# An antibody Fv against elongation factor 1-beta

The target is elongation factor 1-beta from an unclassified member of the Methanomassiliicoccales, possibly just one domain of the protein.

Target sequence: MGQVASVHTLMSEDPDFNYEKLGNDLQSLVPSGIKVIRTEVKPLAFGLKMLEVTCIMQDAAGLIEELEKVYSSIEGISNVEVKEVGLI

The site spans an acidic loop (Glu13, Asp14, Pro15, Asp16), a largely hydrophobic stretch from Pro43 to Leu48 that turns at Phe46 and Gly47, and the strand residues Met11, Asn79, Glu81 and Lys83.

Starting Fv: VH: DVQLKQSGSSLVQPSQSLSVTCTVSGFSLTTDSVHWVRQSPGKGLEWLGVIFLKGNTLYNAAFISRLSITKDNSKSQVFFKMNSLQARDTAIYYCARLKFNLQERHGLDYWGQGTSVTVSS VL: DIQVTQTPSSLSASLGGKVTITCKTSQDVENVLAWYQHKPGKGPRLLIHYADKLHPGIPSRFSGSGSGRDYSFSISNLEPEDIATYYCLQYLSVGTFGGGTKLEIK

Computed backbone of the complex, before any changes:
Amino acid sequence: MGQVASVHTLMSEDPDFNYEKLGNDLQSLVPSGIKVIRTEVKPLAFGLKMLEVTCIMQDAAGLIEELEKVYSSIEGISNVEVKEVGLI
Amino acid sequence: DVQLKQSGSSLVQPSQSLSVTCTVSGFSLTTDSVHWVRQSPGKGLEWLGVIFLKGNTLYNAAFISRLSITKDNSKSQVFFKMNSLQARDTAIYYCARLKFNLQERHGLDYWGQGTSVTVSS
Amino acid sequence: DIQVTQTPSSLSASLGGKVTITCKTSQDVENVLAWYQHKPGKGPRLLIHYADKLHPGIPSRFSGSGSGRDYSFSISNLEPEDIATYYCLQYLSVGTFGGGTKLEIK
């Protein structure tokens, strides 16, 4: 039973978006069986920022898609991109 | 399709104000930001400012005292106003859309046709 | 504000050749730097974003590289349509264009 790591970027076009609060809340928002192991606020463009999120989960069909649906449902997040997904 | 259509060319007397309207389609002003850039013979391209989805603005410091960017989301219009124009402000003024996609596109990807502004001497 | 120094201000090169343009920034811009092509009578065209990422629809003979404060842009296999002025833009915060490079092809 293998583990999968995912790295996503969550982007808001609100220059005042509170990424620190989102990062602190993420574990309670992600699907059961997914562990948030890292969040990092990074610059994006023109004073906007993004949140880079690293998660670990079991290699199970549909789990990444569920995670991405949760990310896309976060109020204030306008774009979600996968940076990396892979077995670890 | 994404389009940005700008109001037409202007001849402006020194010390007067410039107003340019950018009407957008194919995206929402509530989700994407609109930027203003000008091209002048003396300085090439200059970034002037942006209006973000909530109506907050960020301006180039050289223009902050005389530049105002506002919008009307329901009309899909962004309004650019610059006061106290001088001859060096003669330029082509552009509006442009900011789209974020780190893998495929990022930055000012769709541009208006430009508004030629001449400040008479 | 972040200062951007673009060199050279003009270039002349032969069809099929290669040119390189550089931009130096006064501070680390974390690869938040783009390259634009600008032709008279048209709006600027985005070529490269995030220092080295090719914008969709742009031919692969355009390339970008660099990090920190030092960025380069190259065009290989020069074609007549490449006659234009090229600009870098640092866009980490308040945007700053480089001074431009006018490319001529003989």

All structures and binding outcomes here come from computation, and none from measurement. Numbering runs sequentially along each chain rather than following an antibody scheme. Binder residues are marked heavy or light, and unmarked residues are the target's. Each variant is compared with the parent, the best design so far.

## Around Phe46

Problem: If we swap in heavy F52Y and light V32M, does the binder hold the target any differently?

Solution: Not really; predicted binding is about the same, and the parent stays. Heavy Tyr52 keeps the ring's packing on Pro15 and Leu48 and adds a hydrogen bond to the Phe46 backbone. Light Met32 packs on Pro43 and Leu44, where valine made little contact. Light Leu92 loses its backbone bond to Phe46, which may offset these gains.

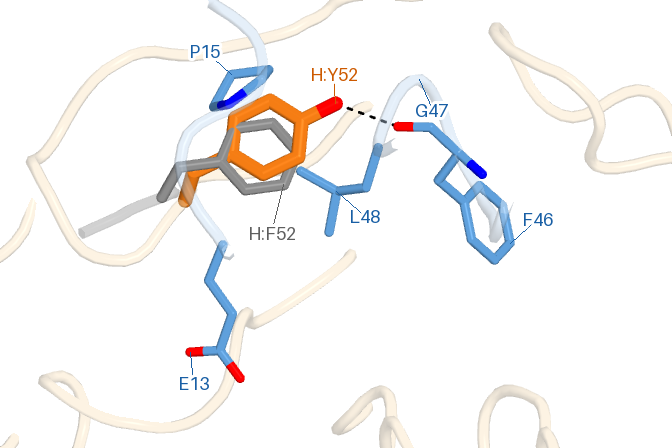
Heavy F52Y near target Pro15, Phe46 and Leu48, with the old side chain gray, the new one orange and the target blue. Throughout, dashed lines are the polar contacts of just the one model drawn; the discussion ignores those that don't recur across predictions.

Problem: What would you expect from heavy D32G with light Y91F?

Solution: Expect roughly unchanged binding, so neither edit is kept. Glycine removes a negative charge near Glu13 but makes no lasting contact. Light Phe91 packs on Ala45 and Phe46 and bonds to the Phe46 backbone just as tyrosine does, suggesting the hydroxyl is dispensable.

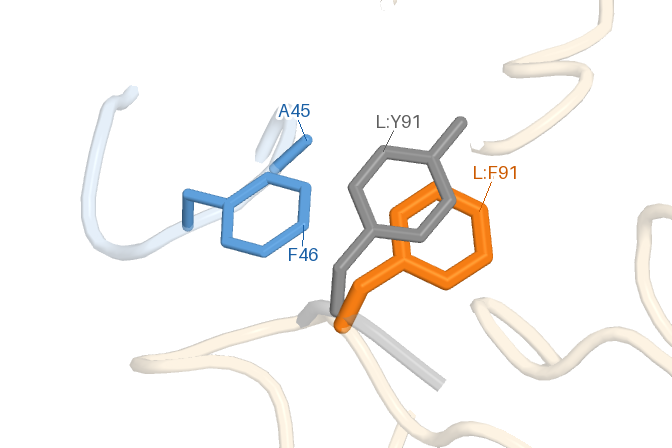
Light Y91F beside target Ala45 and Phe46.

Problem: How would binding shift with heavy L58K and light Y91L?

Solution: It would likely weaken sharply, and the parent stands. In the parent, heavy Leu58 grazes Phe46 and light Tyr91 packs on it. The variant cannot be placed reliably on the target, so contacts cannot explain the loss.

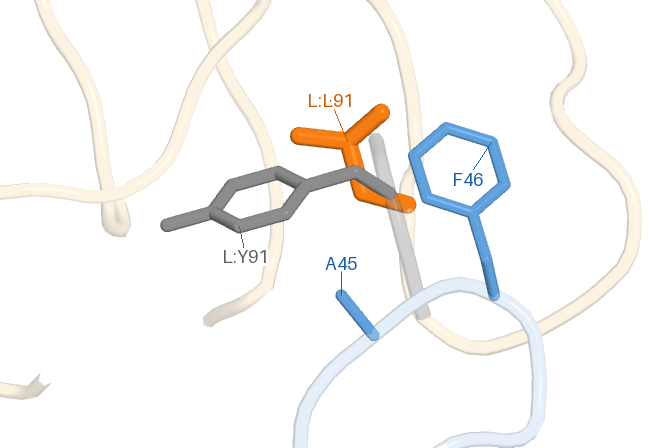
Light Y91L with target Ala45 and Phe46.

## The acidic loop and the strands

Problem: Your budget covers only variants that improve binding. Does heavy D32S with heavy Q103K qualify?

Solution: It qualifies; predicted binding goes up, and this becomes the parent. Heavy Ser32 only brushes Glu13 but removes aspartate's like charge. Heavy Lys103 hydrogen-bonds to the Val82 backbone, whereas glutamine merely grazed Glu81. Both plausibly suit an acidic surface, though removing the charge with glycine brought no gain in its own pairing.

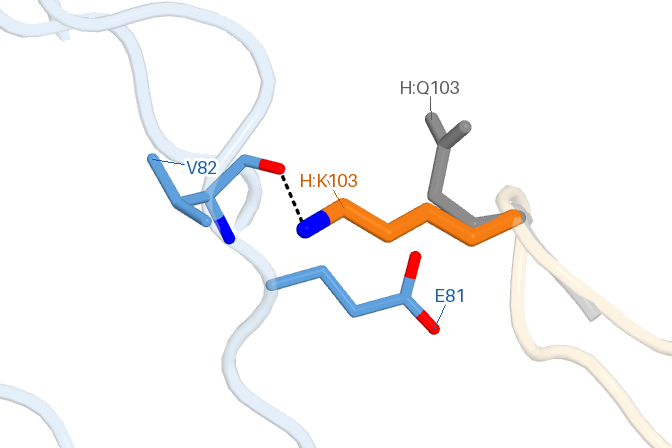
Heavy Q103K near target Glu81 and Val82.

Problem: Do heavy S33L and heavy K54Y together gain affinity?

Solution: No, predicted affinity falls steeply, and both are dropped. Heavy position 33 trades a faint contact with Glu13 for one with Leu48. Heavy Tyr54 hydrogen-bonds to Glu13 and packs on it and Asp14, but cannot make lysine's salt bridge to Asp14. Heavy Phe100 and heavy His106 also leave Leu44, so the cost may be spread out.

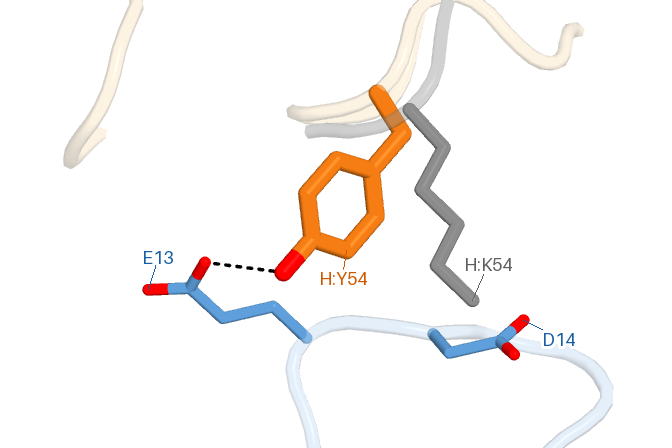
Heavy K54Y beside target Glu13 and Asp14.

Problem: With heavy K103F and light L92W swapped in, does the binder's hold change?

Solution: Yes, it is predicted to hold far less well, so the parent remains. Heavy Phe103 packs on Lys83 but gives up the bond to Val82. Light Trp92 keeps the backbone bonds to Phe46 and Gly47 yet loses leucine's packing on Pro43. Light Glu30 also leaves Pro43 and heavy His106 leaves Leu44, hinting that the added bulk fits poorly.

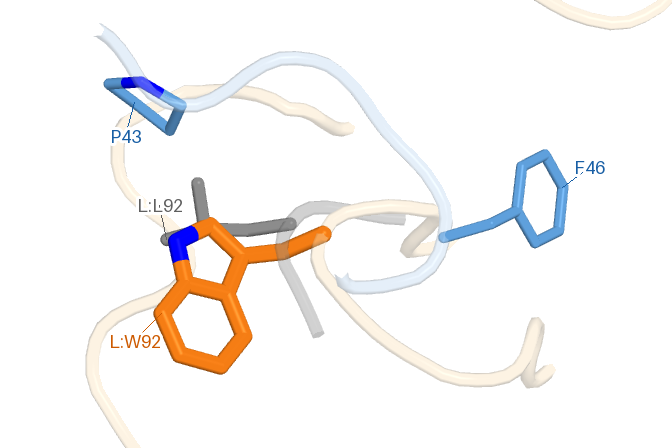
Light L92W near target Pro43 and Phe46.

## Light position 91 and heavy position 52

Problem: What should we expect if the binder takes heavy N101L and light Y91V?

Solution: Expect much weaker binding; neither edit goes forward. Heavy Leu101 cannot make asparagine's hydrogen bond to Glu81. Light Val91 retains the Phe46 contacts but stops packing on Ala45, probably because it is shorter. The salt bridge from heavy Lys54 to Asp14 also disappears.

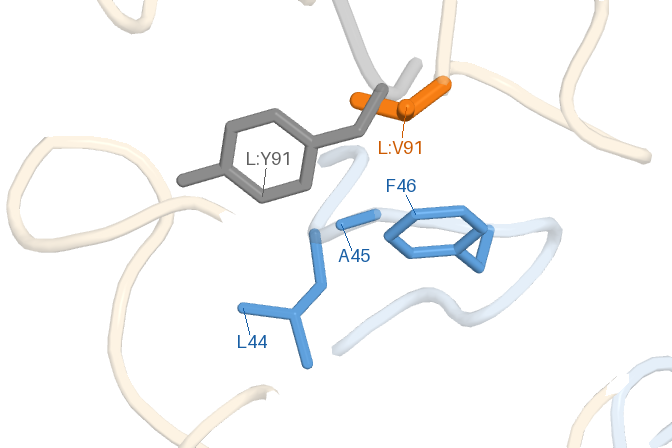
Light Y91V beside target Leu44, Ala45 and Phe46.

Problem: Which way would binding move with heavy F52I and light Y91Q?

Solution: It would likely weaken, leaving the parent in place. Heavy Ile52 still packs on Pro15 and Leu48, while light Gln91 keeps Phe46 but loses Ala45. The Asp14 salt bridge goes too. Two rings are removed at once, so either could be responsible.

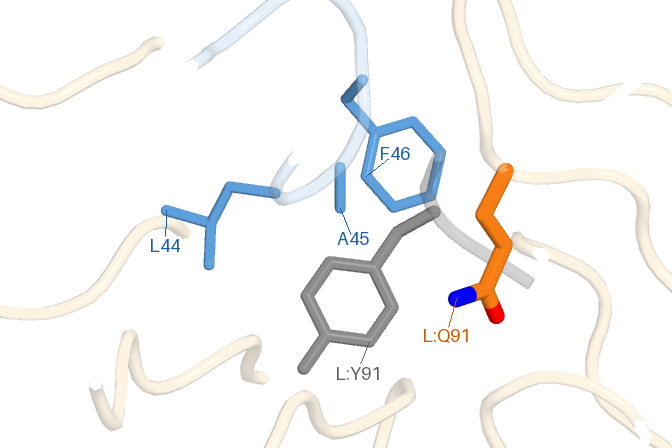
Light Y91Q beside target Leu44, Ala45 and Phe46.

Problem: Would heavy F52Y with heavy N101T earn a place in a budget reserved for improvements?

Solution: It would; predicted binding rises, and both edits enter the parent. Heavy Tyr52 again adds a bond to the Phe46 backbone, while heavy Thr101 gives up the bond to Glu81. Glu13 gains a salt bridge from heavy Arg97 and a backbone bond from heavy Ser33. These may outweigh several lost contacts, but neither edit can be credited alone.

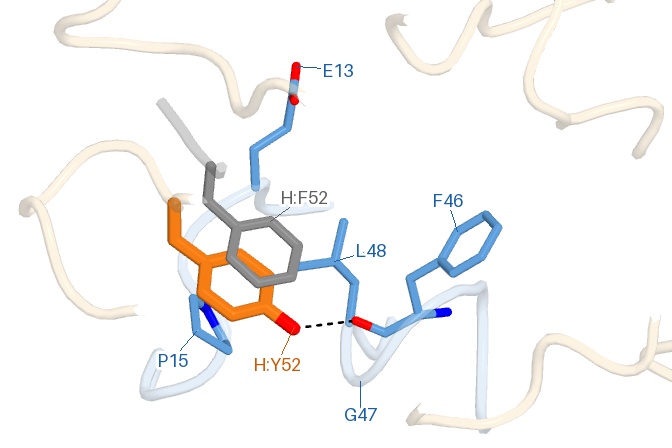
Heavy F52Y near target Glu13, Pro15, Phe46 and Leu48.

## CDR-H1, CDR-H2 and light position 32

Problem: Is heavy T31S with light V32M a gain-of-affinity pair?

Solution: No, it reduces predicted affinity and is set aside. Heavy position 31 only skims Glu13 either way, and light Met32 adds Leu44 to valine's packing on Pro43. Both recently gained bonds to Glu13 vanish, which may matter more than the extra packing.

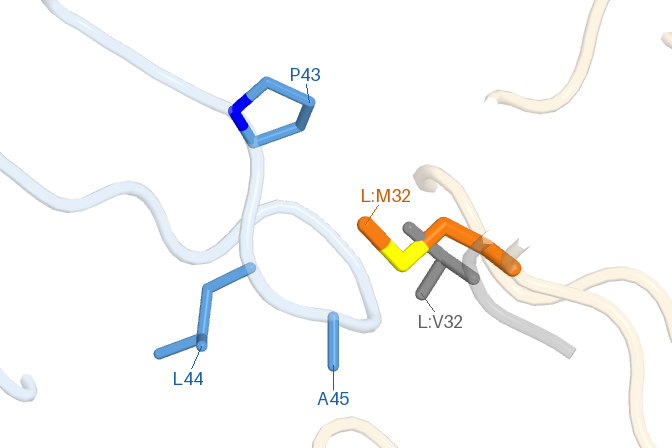
Light V32M near target Pro43, Leu44 and Ala45.

Problem: If we swap in heavy S33A and heavy L102P, does the binder hold on any differently?

Solution: Yes, it is predicted to hold better, and this is the new parent. Heavy Ala33 keeps the backbone bond to Glu13, and heavy Pro102, like leucine, scarcely meets Glu81. The one new contact is a hydrogen bond from heavy Ser32 to Glu13. Proline may also stiffen CDR-H3, though the contacts cannot show that.

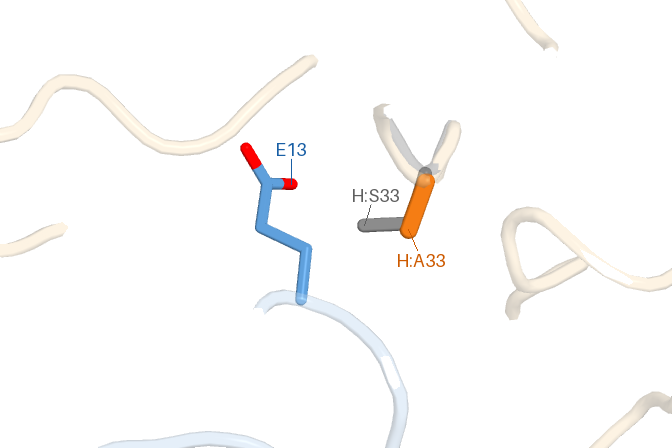
Heavy S33A beside target Glu13.

Problem: What would you expect from heavy Y52M with heavy K54R?

Solution: Expect far weaker binding, so the parent is retained. The binder shifts on the target. Heavy Met52 packs on Glu13 and Leu48, losing Pro15 and the Phe46 bond. Heavy Arg54 moves to Glu13 without the Asp14 salt bridge, and heavy Ser32 and heavy Ala33 lose their Glu13 bonds. Keeping a positive charge is apparently not enough in this pairing.

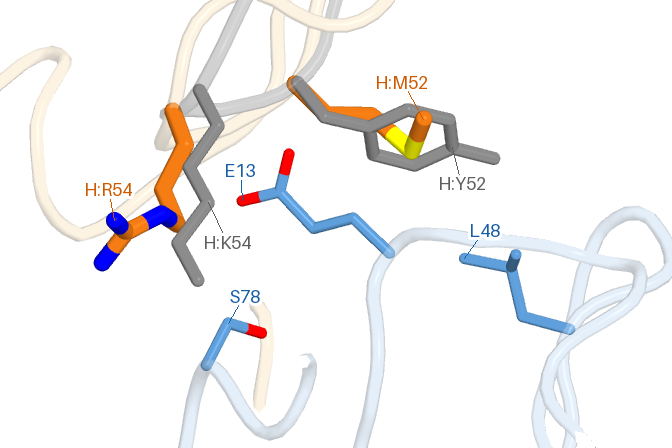
Heavy Y52M and K54R near target Glu13, Leu48 and Ser78, with the old binder laid onto the new pose.

Problem: How would binding shift if the binder took on heavy N56S and light V32M?

Solution: It would likely weaken, and the pair is discarded. Heavy Asn56 grazes Pro15 and Asp16, serine only Pro15. Light Met32 again packs on Pro43 and Leu44, where this parent's valine makes little contact. The contacts do not explain the decline, but this methionine has accompanied no predicted gain in any pairing.

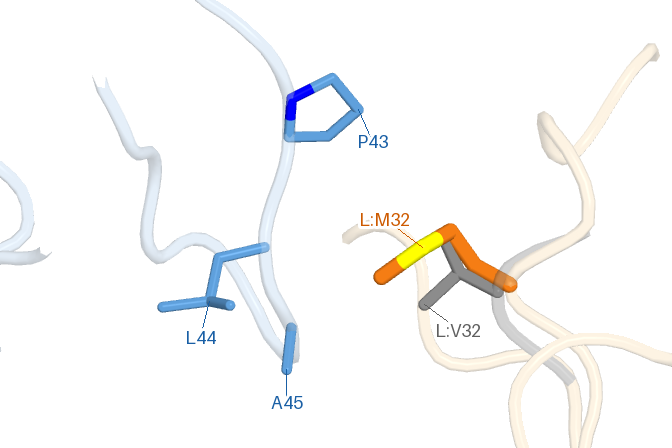
Light V32M near target Pro43, Leu44 and Ala45.

## Contacts with Leu44, Phe46 and Glu13

Problem: Only improvements fit the budget. Does light Y50I with light Y91D qualify?

Solution: It doesn't; predicted binding drops heavily, and the parent stays. Light Ile50 loses tyrosine's packing on Leu44 and its hydrogen bond to that backbone. Light Asp91 keeps the Ala45 and Phe46 contacts but puts a charge against nonpolar surface, which is probably costly. Heavy His106 also loses its bond to Glu81.

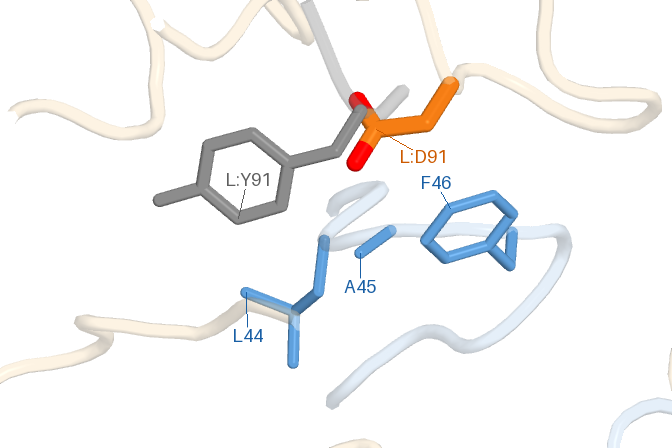
Light Y91D beside target Leu44, Ala45 and Phe46.

Problem: Do heavy S32T and heavy Y52S raise affinity?

Solution: No, predicted affinity is much lower, and neither is adopted. Heavy Thr32 loses serine's bond to Glu13. Heavy Ser52 bonds to Glu13 but abandons Pro15, Leu48 and Phe46, and the binder shifts position. A small polar side chain seems unable to fill the ring's space.

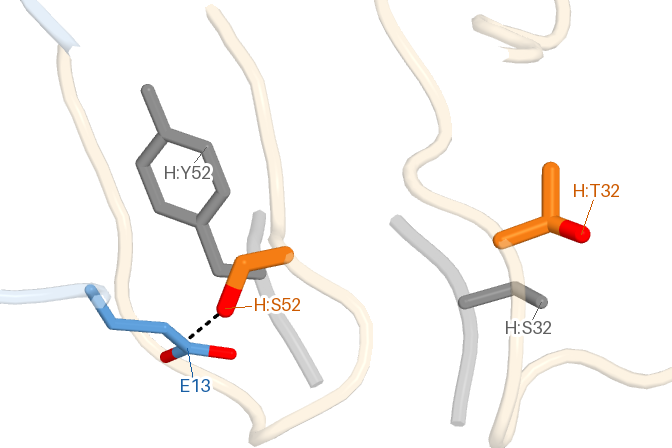
Heavy Y52S and S32T near target Glu13, with the old binder laid onto the new pose.

Problem: Does swapping in heavy S32N and heavy L108I alter the binder's hold?

Solution: Yes, its predicted hold is much looser, so the parent carries on. Heavy Asn32 loses the bond to Glu13, and heavy Ile108 loses leucine's packing on Phe46, perhaps because it branches closer to the backbone. Salt bridges from heavy Arg97 to Glu13 and heavy Glu104 to Lys83 also break.

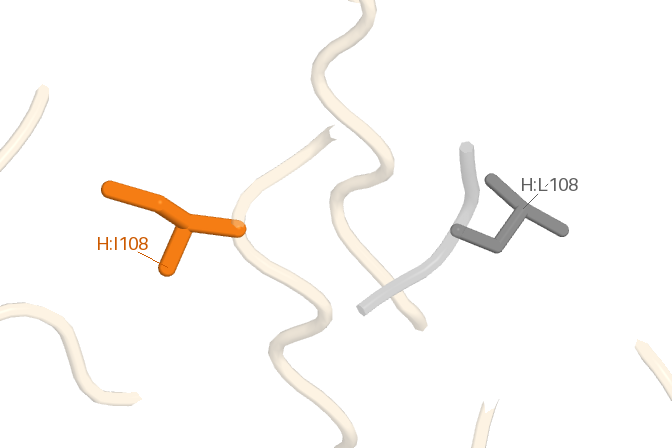
Heavy L108I, with the old binder laid onto the new pose and no target residue near enough to draw.

Problem: What would you expect from heavy S32N with heavy Y52F?

Solution: Expect about the same binding, which leaves the parent unchanged. Here heavy Asn32 keeps the Glu13 hydrogen bond and adds packing, although the heavy Arg97 salt bridge goes. Heavy Phe52 loses the Phe46 bond but still covers Pro15 and Leu48, suggesting the ring matters more than its hydroxyl. Asparagine being tolerated here also points toward heavy L108I in the previous loss.

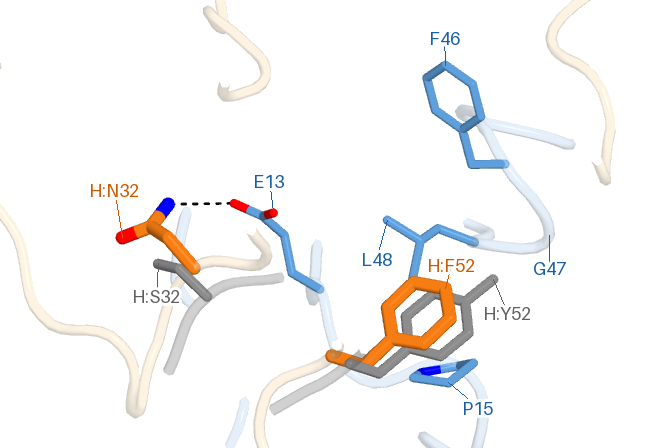
Heavy Y52F and S32N near target Glu13, Pro15, Phe46 and Leu48.

## What the target wants

The best design carries heavy D32S, S33A, F52Y, N101T, L102P and Q103K, with the light chain unchanged. Its modelled interface is confident, and it is predicted to bind far better than the starting Fv.

Final Fv: VH: DVQLKQSGSSLVQPSQSLSVTCTVSGFSLTTSAVHWVRQSPGKGLEWLGVIYLKGNTLYNAAFISRLSITKDNSKSQVFFKMNSLQARDTAIYYCARLKFTPKERHGLDYWGQGTSVTVSS VL: DIQVTQTPSSLSASLGGKVTITCKTSQDVENVLAWYQHKPGKGPRLLIHYADKLHPGIPSRFSGSGSGRDYSFSISNLEPEDIATYYCLQYLSVGTFGGGTKLEIK

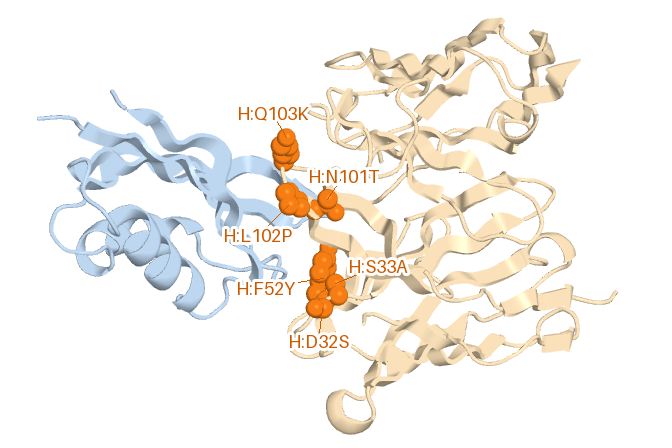
The final complex, with the target pale blue, the binder pale orange and side chains that differ from the start as orange spheres.

The predictions favor enclosing Phe46 with aromatic and hydrophobic side chains: heavy His35, Trp47, Leu98 and Leu108, and a ring at light 91. Light Tyr91 and light Leu92 bond to the backbone of that turn, while light Tyr50, heavy Phe100 and heavy His106 cover Leu44. Heavy 52 suits tyrosine or phenylalanine against Pro15 and Leu48.

Around the charged residues, they favor polar partners. Glu13 takes a neutral hydrogen-bonding side chain at heavy 32, the backbone of a small residue at heavy 33, and heavy Arg97. Asp14 pairs with heavy Lys54, Glu81 with heavy His106, and Lys83 with heavy Glu104.

Since the edits came in pairs, the cautions about single positions are inferences. The predictions disfavor removing the rings at heavy 52, light 50 or light 91, replacing heavy Lys54 or heavy Leu108, and adding bulk at heavy 33, heavy 103 or light 92. Extra packing, as from light Met32, does not by itself signal stronger predicted binding.